# Editing a nanobody against an Arcadin 1 domain

How does a flexible loop grip a surface rich in oily side chains, with charged groups close by? Burying hydrocarbon pays only if the shapes fit, and burying a charge is costly unless it finds a partner. That is the problem posed by this site on an Arcadin 1 domain-containing protein from Thermoproteaceae.

Target sequence: MTEAPISLTTPVTILGLAKRPGVTRDGRAVLSLNASINGTTYEVNLVSKPGQGIEQVLSCLANAGYLTKNGKEFTLEVPTWTLGKAKNNVIWVHVEDYEKLKGTT

Starting nanobody: QVQLQESGGGLVQAGGSLRLSCAASGGSISDYNMGWFRQAPGKEREFVAASSSSGGSTYYADSVRGRFTISRDNAKNTVYLEMNSLKPEDTAVYYCAAAFPFLPNLRRRGYYAFWGQGTQVTVSS

The predicted pose of the binder on its target:
């Protein structure tokens, strides 16, 4: 039996907006997406640092290669451990989670 | 990822015309909603015009409707803003921007992830 390598990020396919963009009580922008992972639909909540907007989140992720176009679809790479914390197919991914990836390679 | 470069700005007399160009590289404009925004000194960046990635829908701010036209040339990977009947209040830095197509509101600057450096348009009396 061979063990597959564990990837630090997991690709998800963006299906659309789950709800209107919002702001947390501490001033973080939230972008809520419907996304598919192996045929299962998740609500993926991307959360900025305090005082930053949604455009900064998307631009940072695209510039770092975590938001890419594949054919007619867009793929978002999320840190794999955020999936392990899912409840009711809802995950929360903070920009700070991507900073932790830099420390593990 | 897409990078955007505006050109075509300058000084023009009121009533005149200019055409702004936005050349894209590192990605295809056909994959994005494309928009034009402008910012006058001391003011917030405001929506001017947008073109959807599909369906060919265009949108305009009320202040420019009938005077400005947004268009695309996919073969040149370029977006244009044709500006006619220019007024002094059109004086601003004009920015080209691209938004992911899964974001439906083309008027919201917060949905645009990629921005050009801007080009100055000055309309004199």
């Amino acid at each position: 039996m061979t063990e597959a390598p564990i990837s630090l990020t997991t690709p998800v396919t963006i299906l659309g907006l789950a709800k209107r963009p919002g702001v947390t009580r501490d001033g973080r922008a939230v972008l809520s997406l419907n996304a598919s992972i192996n045929g299962t639909t998740y609500e993926v909540n991307l959360v900025s640092k305090p005082g930053q907007g949604i455009e900064q989140v998307l631009s940072c992720l695209a510039n770092a290669g975590y938001l890419t176009k594949n054919g007619k679809e867009f793929t978002l790479e999320v840190p794999t451990w955020t999936l392990g914390k899912a409840k009711n197919n809802v995950i929360w991914v903070h920009v700070e989670d991507y900073e932790k990836l830099k420390g593990t390679t | 990822q897409v990078q955007l470069q505006e050109s075509g700005g300058g000084l023009v007399q009121a009533g005149g015309s200019l055409r702004l160009s936005c050349a894209a590289s590192g990605g295809s404009i056909s994959d994005y909603n494309m928009g034009w925004f402008r910012q006058a000194p001391g003011k917030e960046r405001e929506f001017v015009a947008a073109s959807s990635s599909s369906g060919g829908s265009t949108y305009y701010a009320d202040s420019v409707r009938g005077r400005f036209t947004i268009s695309r040339d996919n073969a040149k990977n370029t977006v244009y803003l044709e500006m006619n009947s220019l007024k002094p209040e059109d004086t601003a830095v004009y920015y080209c921007a691209a938004a992911f197509p899964f974001l439906p509101n083309l008027r919201r600057r917060g949905y645009y992830a990629f921005w050009g450096q801007g080009t100055q348009v000055t309309v004199s009396s």

Numbering runs sequentially along each chain, not by an antibody scheme. Edited residues always belong to the binder, and lie in CDR3 unless noted. Every structure and every shift in binding is a computed prediction, unconfirmed by measurement.

## Round 1: Leu103 to Val, Tyr111 to Val

Q: Leu103 rests against the target's Leu58, and Tyr111 against its Pro21. Should we expect valine at both positions to boost binding?

A: No, expect little change, so the start remains the running best. Val103 still meets Leu58, Val111 grazes the target's Ile54 and Leu58, and the binder's Pro104 picks up Pro21. Oily contacts seem simply to be traded.

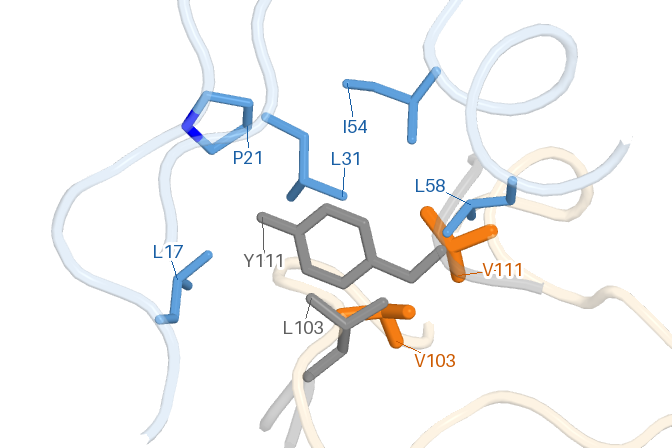
Leu103 to Val and Tyr111 to Val, with old side chains gray, new ones orange, and target residues including Pro21, Ile54 and Leu58 blue. Dashes in these pictures mark polar contacts in a single prediction; the text counts only contacts that most of the models share.

## Round 2: Phe102 to Val

Q: Phe102 nestles among the target's Ile14, Leu33 and Phe74. Is valine here predicted to enhance affinity, reduce it, or be neutral?

A: To reduce it, and the edit is dropped. No reliable pose emerges. Valine is oily too, but probably too short to span these strand residues.

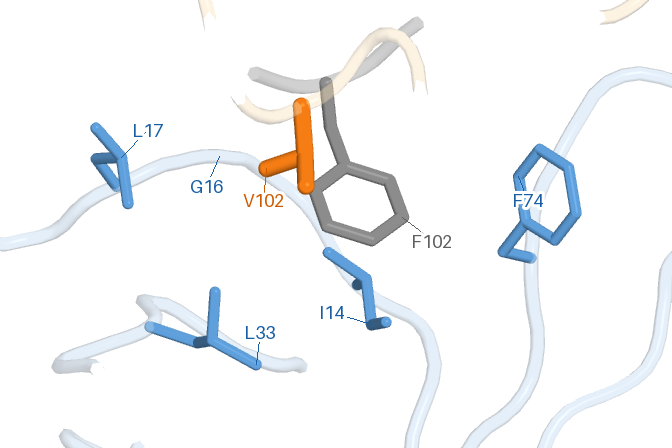
Phe102 to Val beside target Ile14, Leu33 and Phe74.

## Round 3: Pro101 to Gly, Leu103 to Lys, Tyr111 to Arg

Q: These residues touch the target's Phe74, Leu58 and Pro21, respectively. Can glycine, lysine and arginine be regarded as beneficial?

A: No, they are predicted to be very detrimental, and are discarded. The binding mode becomes uncertain. A looser backbone or charges against oily partners could each be responsible.

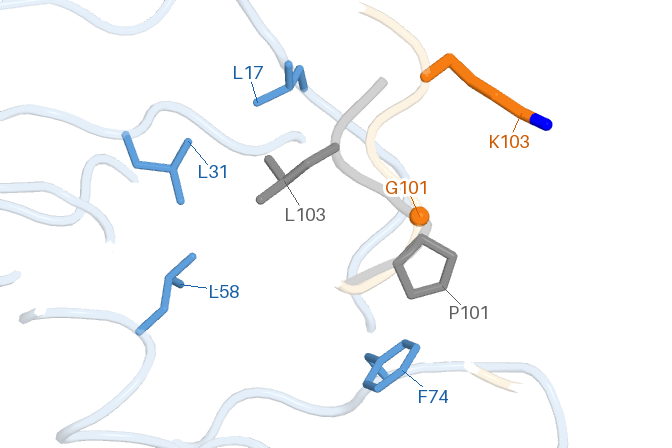
Leu103 to Lys and Pro101 to Gly, laid onto the earlier pose near target Leu58 and Phe74.

## Round 4: Asp31 to Gln

Q: Asp31, in CDR1, lies against the target's Lys69 and forms a salt bridge with it. Does glutamine tend to improve or spoil binding?

A: It is predicted to spoil it, so aspartate stays. The complex cannot be placed with confidence. Glutamine can form hydrogen bonds, but the missing negative charge probably matters.

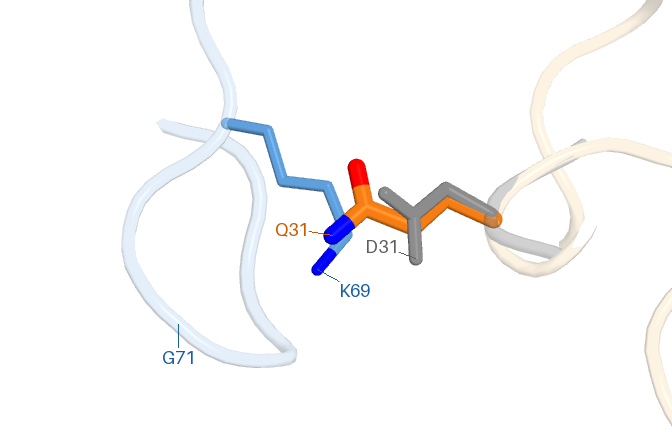
Asp31 to Gln, laid onto the earlier pose near target Lys69.

## Round 5: Phe100 to Lys, Leu103 to Asp

Q: Phe100 leans on the target's Leu67 and Phe74, and Leu103 on its Leu58. Should we expect a boost from lysine and aspartate?

A: No, expect a steep decline, with no dependable pose. Both edits bring charge to a greasy surface, where shedding water is likely expensive. Neither is kept.

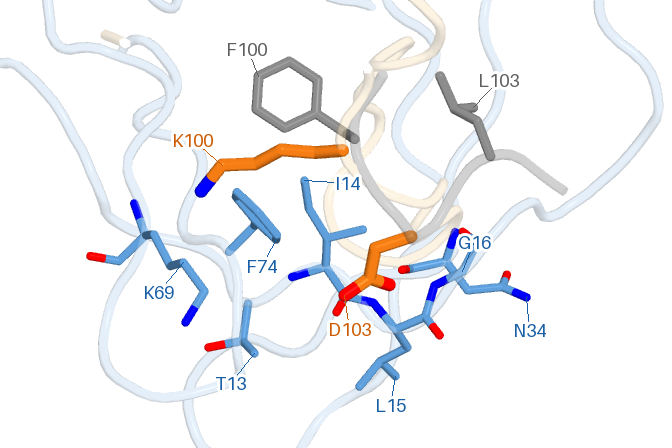
Phe100 to Lys and Leu103 to Asp, laid onto the earlier pose near target Ile14, Lys69 and Phe74.

## Round 6: Pro101 to Val, Phe102 to Val, Phe114 to Thr

Q: Pro101 and Phe102 share the target's Phe74, Phe102 also reaches its Ile14 and Leu33, and Phe114 covers its Ala62. How would you classify a variant carrying valine, valine and threonine?

A: As strongly affinity-reducing in the prediction, so it is set aside. Its placement is unresolved. Val102 was already unfavorable alone, and the other edits apparently add to the cost.

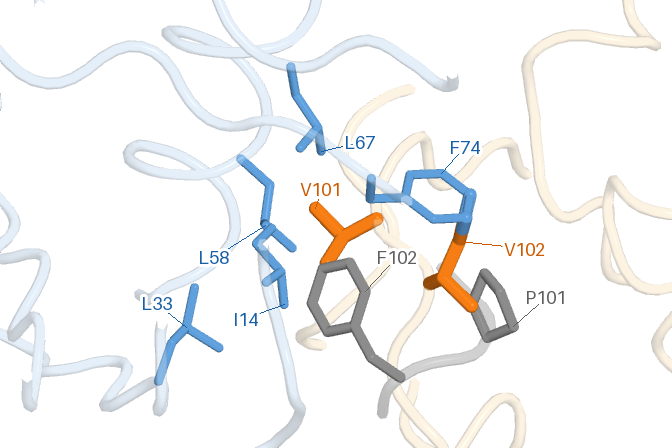
Phe102 to Val and Pro101 to Val near target Ile14, Leu33 and Phe74.

## Round 7: Phe114 to Val

Q: Phe114 contacts Ala62 on a target helix. Can valine be considered beneficial here?

A: No, it is predicted to be inconsequential, and phenylalanine stays. Val114 makes no lasting target contact, which suggests that the ring contributes little.

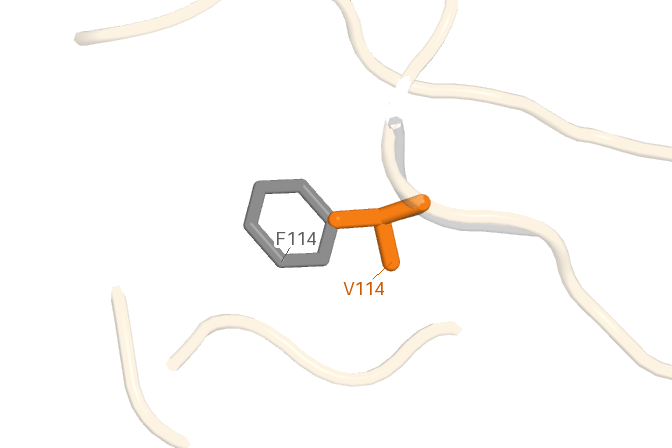
Phe114 to Val, with the old binder laid onto the new pose and no target residue close enough to draw.

## Round 8: Pro101 to Val, Tyr112 to Asn

Q: Pro101 sits on the target's Phe74, while Tyr112 only brushes its Glu55. Do valine and asparagine help or harm binding?

A: They are expected to harm it greatly, and neither is kept. No convincing pose remains. Losing proline's rigidity may unsettle the loop, but the two effects cannot be separated.

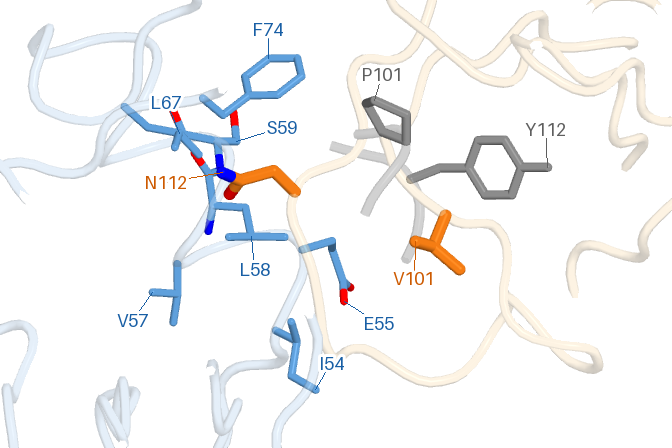
Pro101 to Val and Tyr112 to Asn, laid onto the earlier pose near target Glu55, Leu58 and Phe74.

## Round 9: Tyr112 to Lys

Q: Tyr112 makes just that glancing contact with the target's Glu55. Should we expect lysine to boost binding?

A: No, expect a large decline, with the pose in doubt, so tyrosine stays. Target contacts do not explain this. Perhaps the ring supports the loop's own shape, which would also fit round 8.

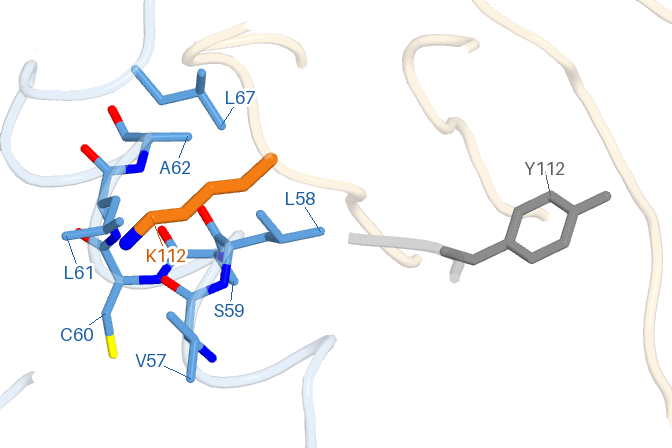
Tyr112 to Lys, laid onto the earlier pose near target Leu58, Leu61 and Ala62.

## Round 10: Phe102 to Gly

Q: Phe102 fills the space between the target's Ile14, Leu33 and Phe74. Is glycine there enhancing, reducing or neutral for predicted affinity?

A: Sharply reducing, and the start remains the running best. The pose is again unreliable. Glycine fares worse than valine, as we would expect if hydrophobic bulk matters here.

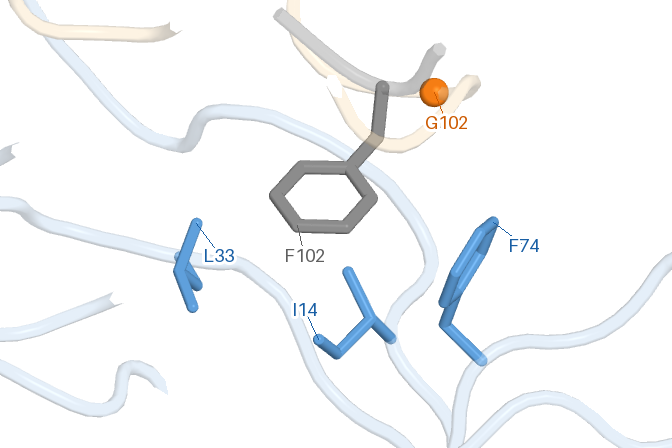
Phe102 to Gly beside target Ile14, Leu33 and Phe74.

## Round 11: Asn105 to Leu, Arg108 to Tyr, Tyr111 to Leu

Q: Asn105 and Arg108 have no consistent target partner, and Tyr111 touches the target's Pro21. Can leucine, tyrosine and leucine be regarded as beneficial?

A: Yes, they are predicted to be, and this becomes the running best. Leu105 meets the target's Leu17, Tyr108 its Pro21, and Leu111 its Pro21 and Ile54. The binder's Gln1 also reaches target Ala62. A broader hydrophobic footprint is the likely reason, though no single edit can claim the credit.

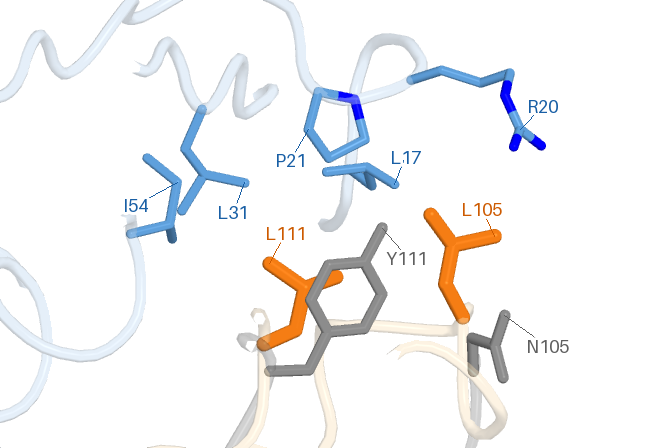
Tyr111 to Leu and Asn105 to Leu near target Leu17, Pro21 and Ile54.

## Round 12: Pro104 to Asn

Q: Pro104 lies against the target's Leu17. Does asparagine improve or spoil binding?

A: It is predicted to improve it, and joins the running best. Asn104 only skims Leu17 and the Gln1 contact disappears, but the binder's Phe102 gains a backbone-to-backbone hydrogen bond with Leu17. Removing proline's constraint may let the loop settle against that target strand.

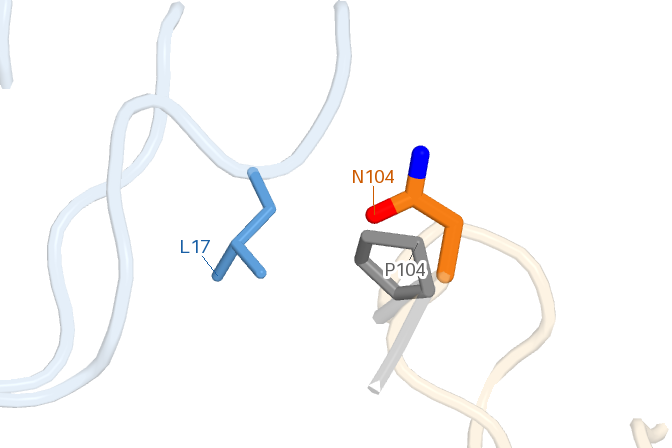
Pro104 to Asn beside target Leu17.

## Round 13: Phe100 to Trp, Phe102 to Val, Tyr108 to Arg

Q: Phe100 now touches the target's Ala62 and Leu67, and Tyr108 its Pro21. Phe102 contacts target Ile14, Leu33, Leu67 and Phe74, alongside its backbone bond. Should we expect a boost from tryptophan, valine and arginine?

A: No, expect a severe decline, so the running best stands. No trustworthy pose is found. Val102 is a likely contributor given round 2, but this variant cannot judge the other edits individually.

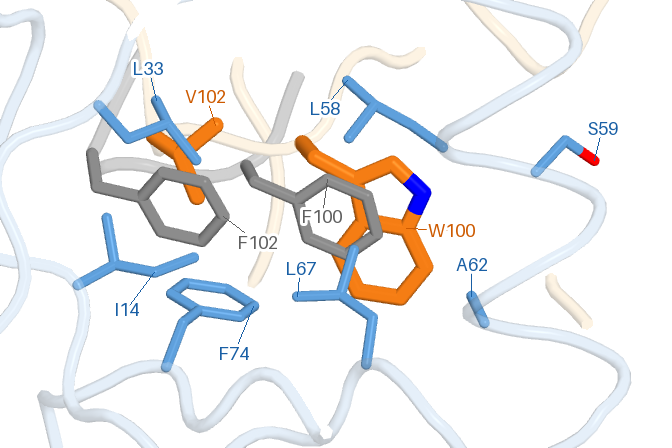
Phe102 to Val and Phe100 to Trp near target Ile14, Leu33, Leu67 and Phe74.

## Round 14: Ser52 to Arg, Phe100 to Trp

Q: Ser52, in CDR2, has no stable target contact, while Phe100 rests on the target's Ala62 and Leu67. How would you classify arginine and tryptophan together?

A: As affinity-enhancing in the prediction, and both enter the running best. Trp100 retains those partners and adds the target's Leu58, Leu61 and Phe74, while Arg52 finds no steady partner. The larger ring plausibly fills the space between helix and strands, although it is never tested alone.

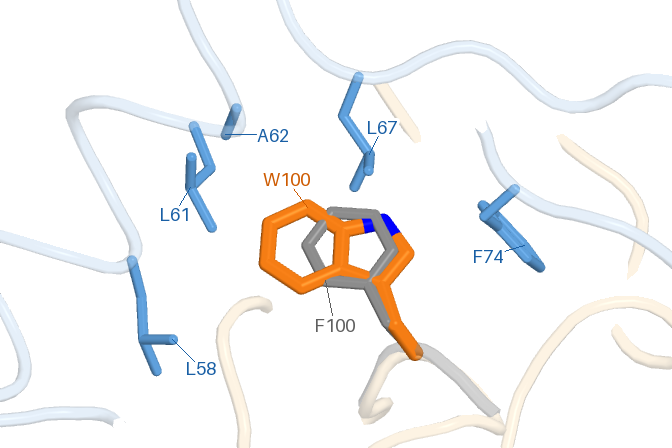
Phe100 to Trp among target Leu58, Leu61, Ala62, Leu67 and Phe74.

## Round 15: Asp31 to Asn, Leu103 to Tyr

Q: Asp31 in CDR1 pairs with the target's Lys69, and Leu103 now contacts the target's Leu31. Can asparagine and tyrosine be counted as beneficial?

A: No, they are predicted to be highly detrimental, and are dropped. The pose becomes doubtful. Asparagine removes the charge, as glutamine did, and tyrosine may be too bulky for its space.

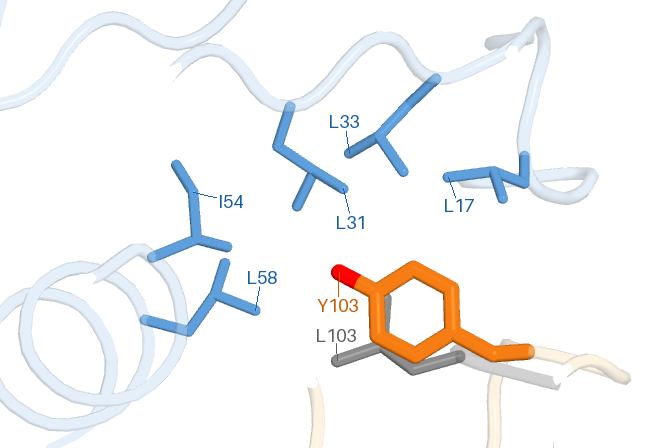
Leu103 to Tyr near target Leu17, Leu31 and Leu58.

## Round 16: Gly110 to Glu, Leu111 to Arg

Q: Gly110 lightly touches the target's Ile54 and Leu58, and Leu111 sits on its Pro21. Do glutamate and arginine tend to improve or spoil binding?

A: They are predicted to spoil it badly, so the running best is unchanged. No clear pose survives. Glutamate may crowd the helix or repel the target's Glu55, and arginine puts charge where only uncharged residues have been tolerated.

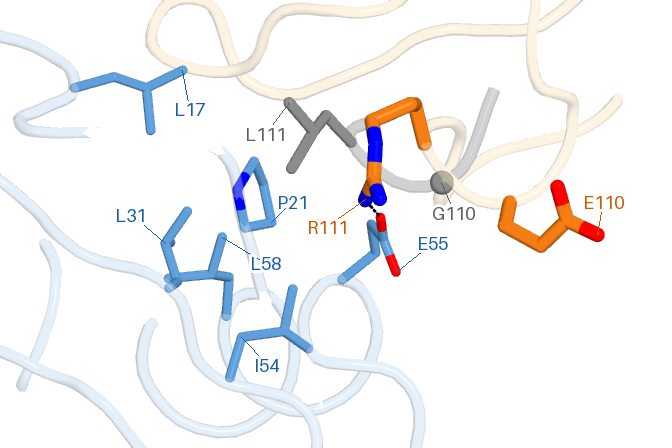
Leu111 to Arg and Gly110 to Glu near target Pro21, Ile54, Glu55 and Leu58.

## What this target wants

The overall best is the round 14 design, carrying Arg52, Trp100, Asn104, Leu105, Tyr108 and Leu111. It is predicted to bind far better than the start, with a confidently modelled interface.

Final sequence: QVQLQESGGGLVQAGGSLRLSCAASGGSISDYNMGWFRQAPGKEREFVAASRSSGGSTYYADSVRGRFTISRDNAKNTVYLEMNSLKPEDTAVYYCAAAWPFLNLLRYRGLYAFWGQGTQVTVSS

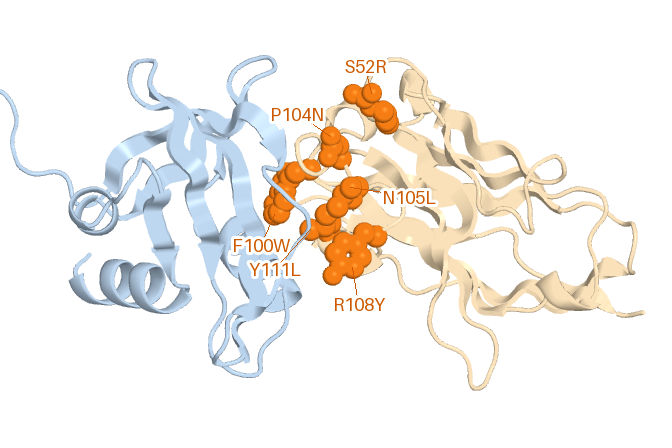
The final complex, with the target pale blue, the binder pale orange, and side chains that differ from the start as orange spheres.

The predictions favor a hydrophobic CDR3 centered on two large rings: Phe102 among the target's Ile14, Leu33, Leu67 and Phe74, and Trp100 reaching from that strand surface to the helix at Leu58, Leu61 and Ala62. Leu105 extends the footprint to the target's Leu17 and Arg20, and Tyr108 and Leu111 to its Pro21. Position 103 appears to suit a modest aliphatic side chain, while 114 tolerates a smaller one.

They also favor a negative charge at binder position 31, opposite the target's Lys69, and asparagine over proline at 104, which accompanies the backbone bond to target Leu17. Keep Tyr112, despite its slight contact, and probably Pro101, though it was never changed alone. Avoid shrinking Phe102 or neutralizing Asp31, and be wary of charges at 100, 103, 110 and 111, which appeared only in combined edits but always with large predicted losses.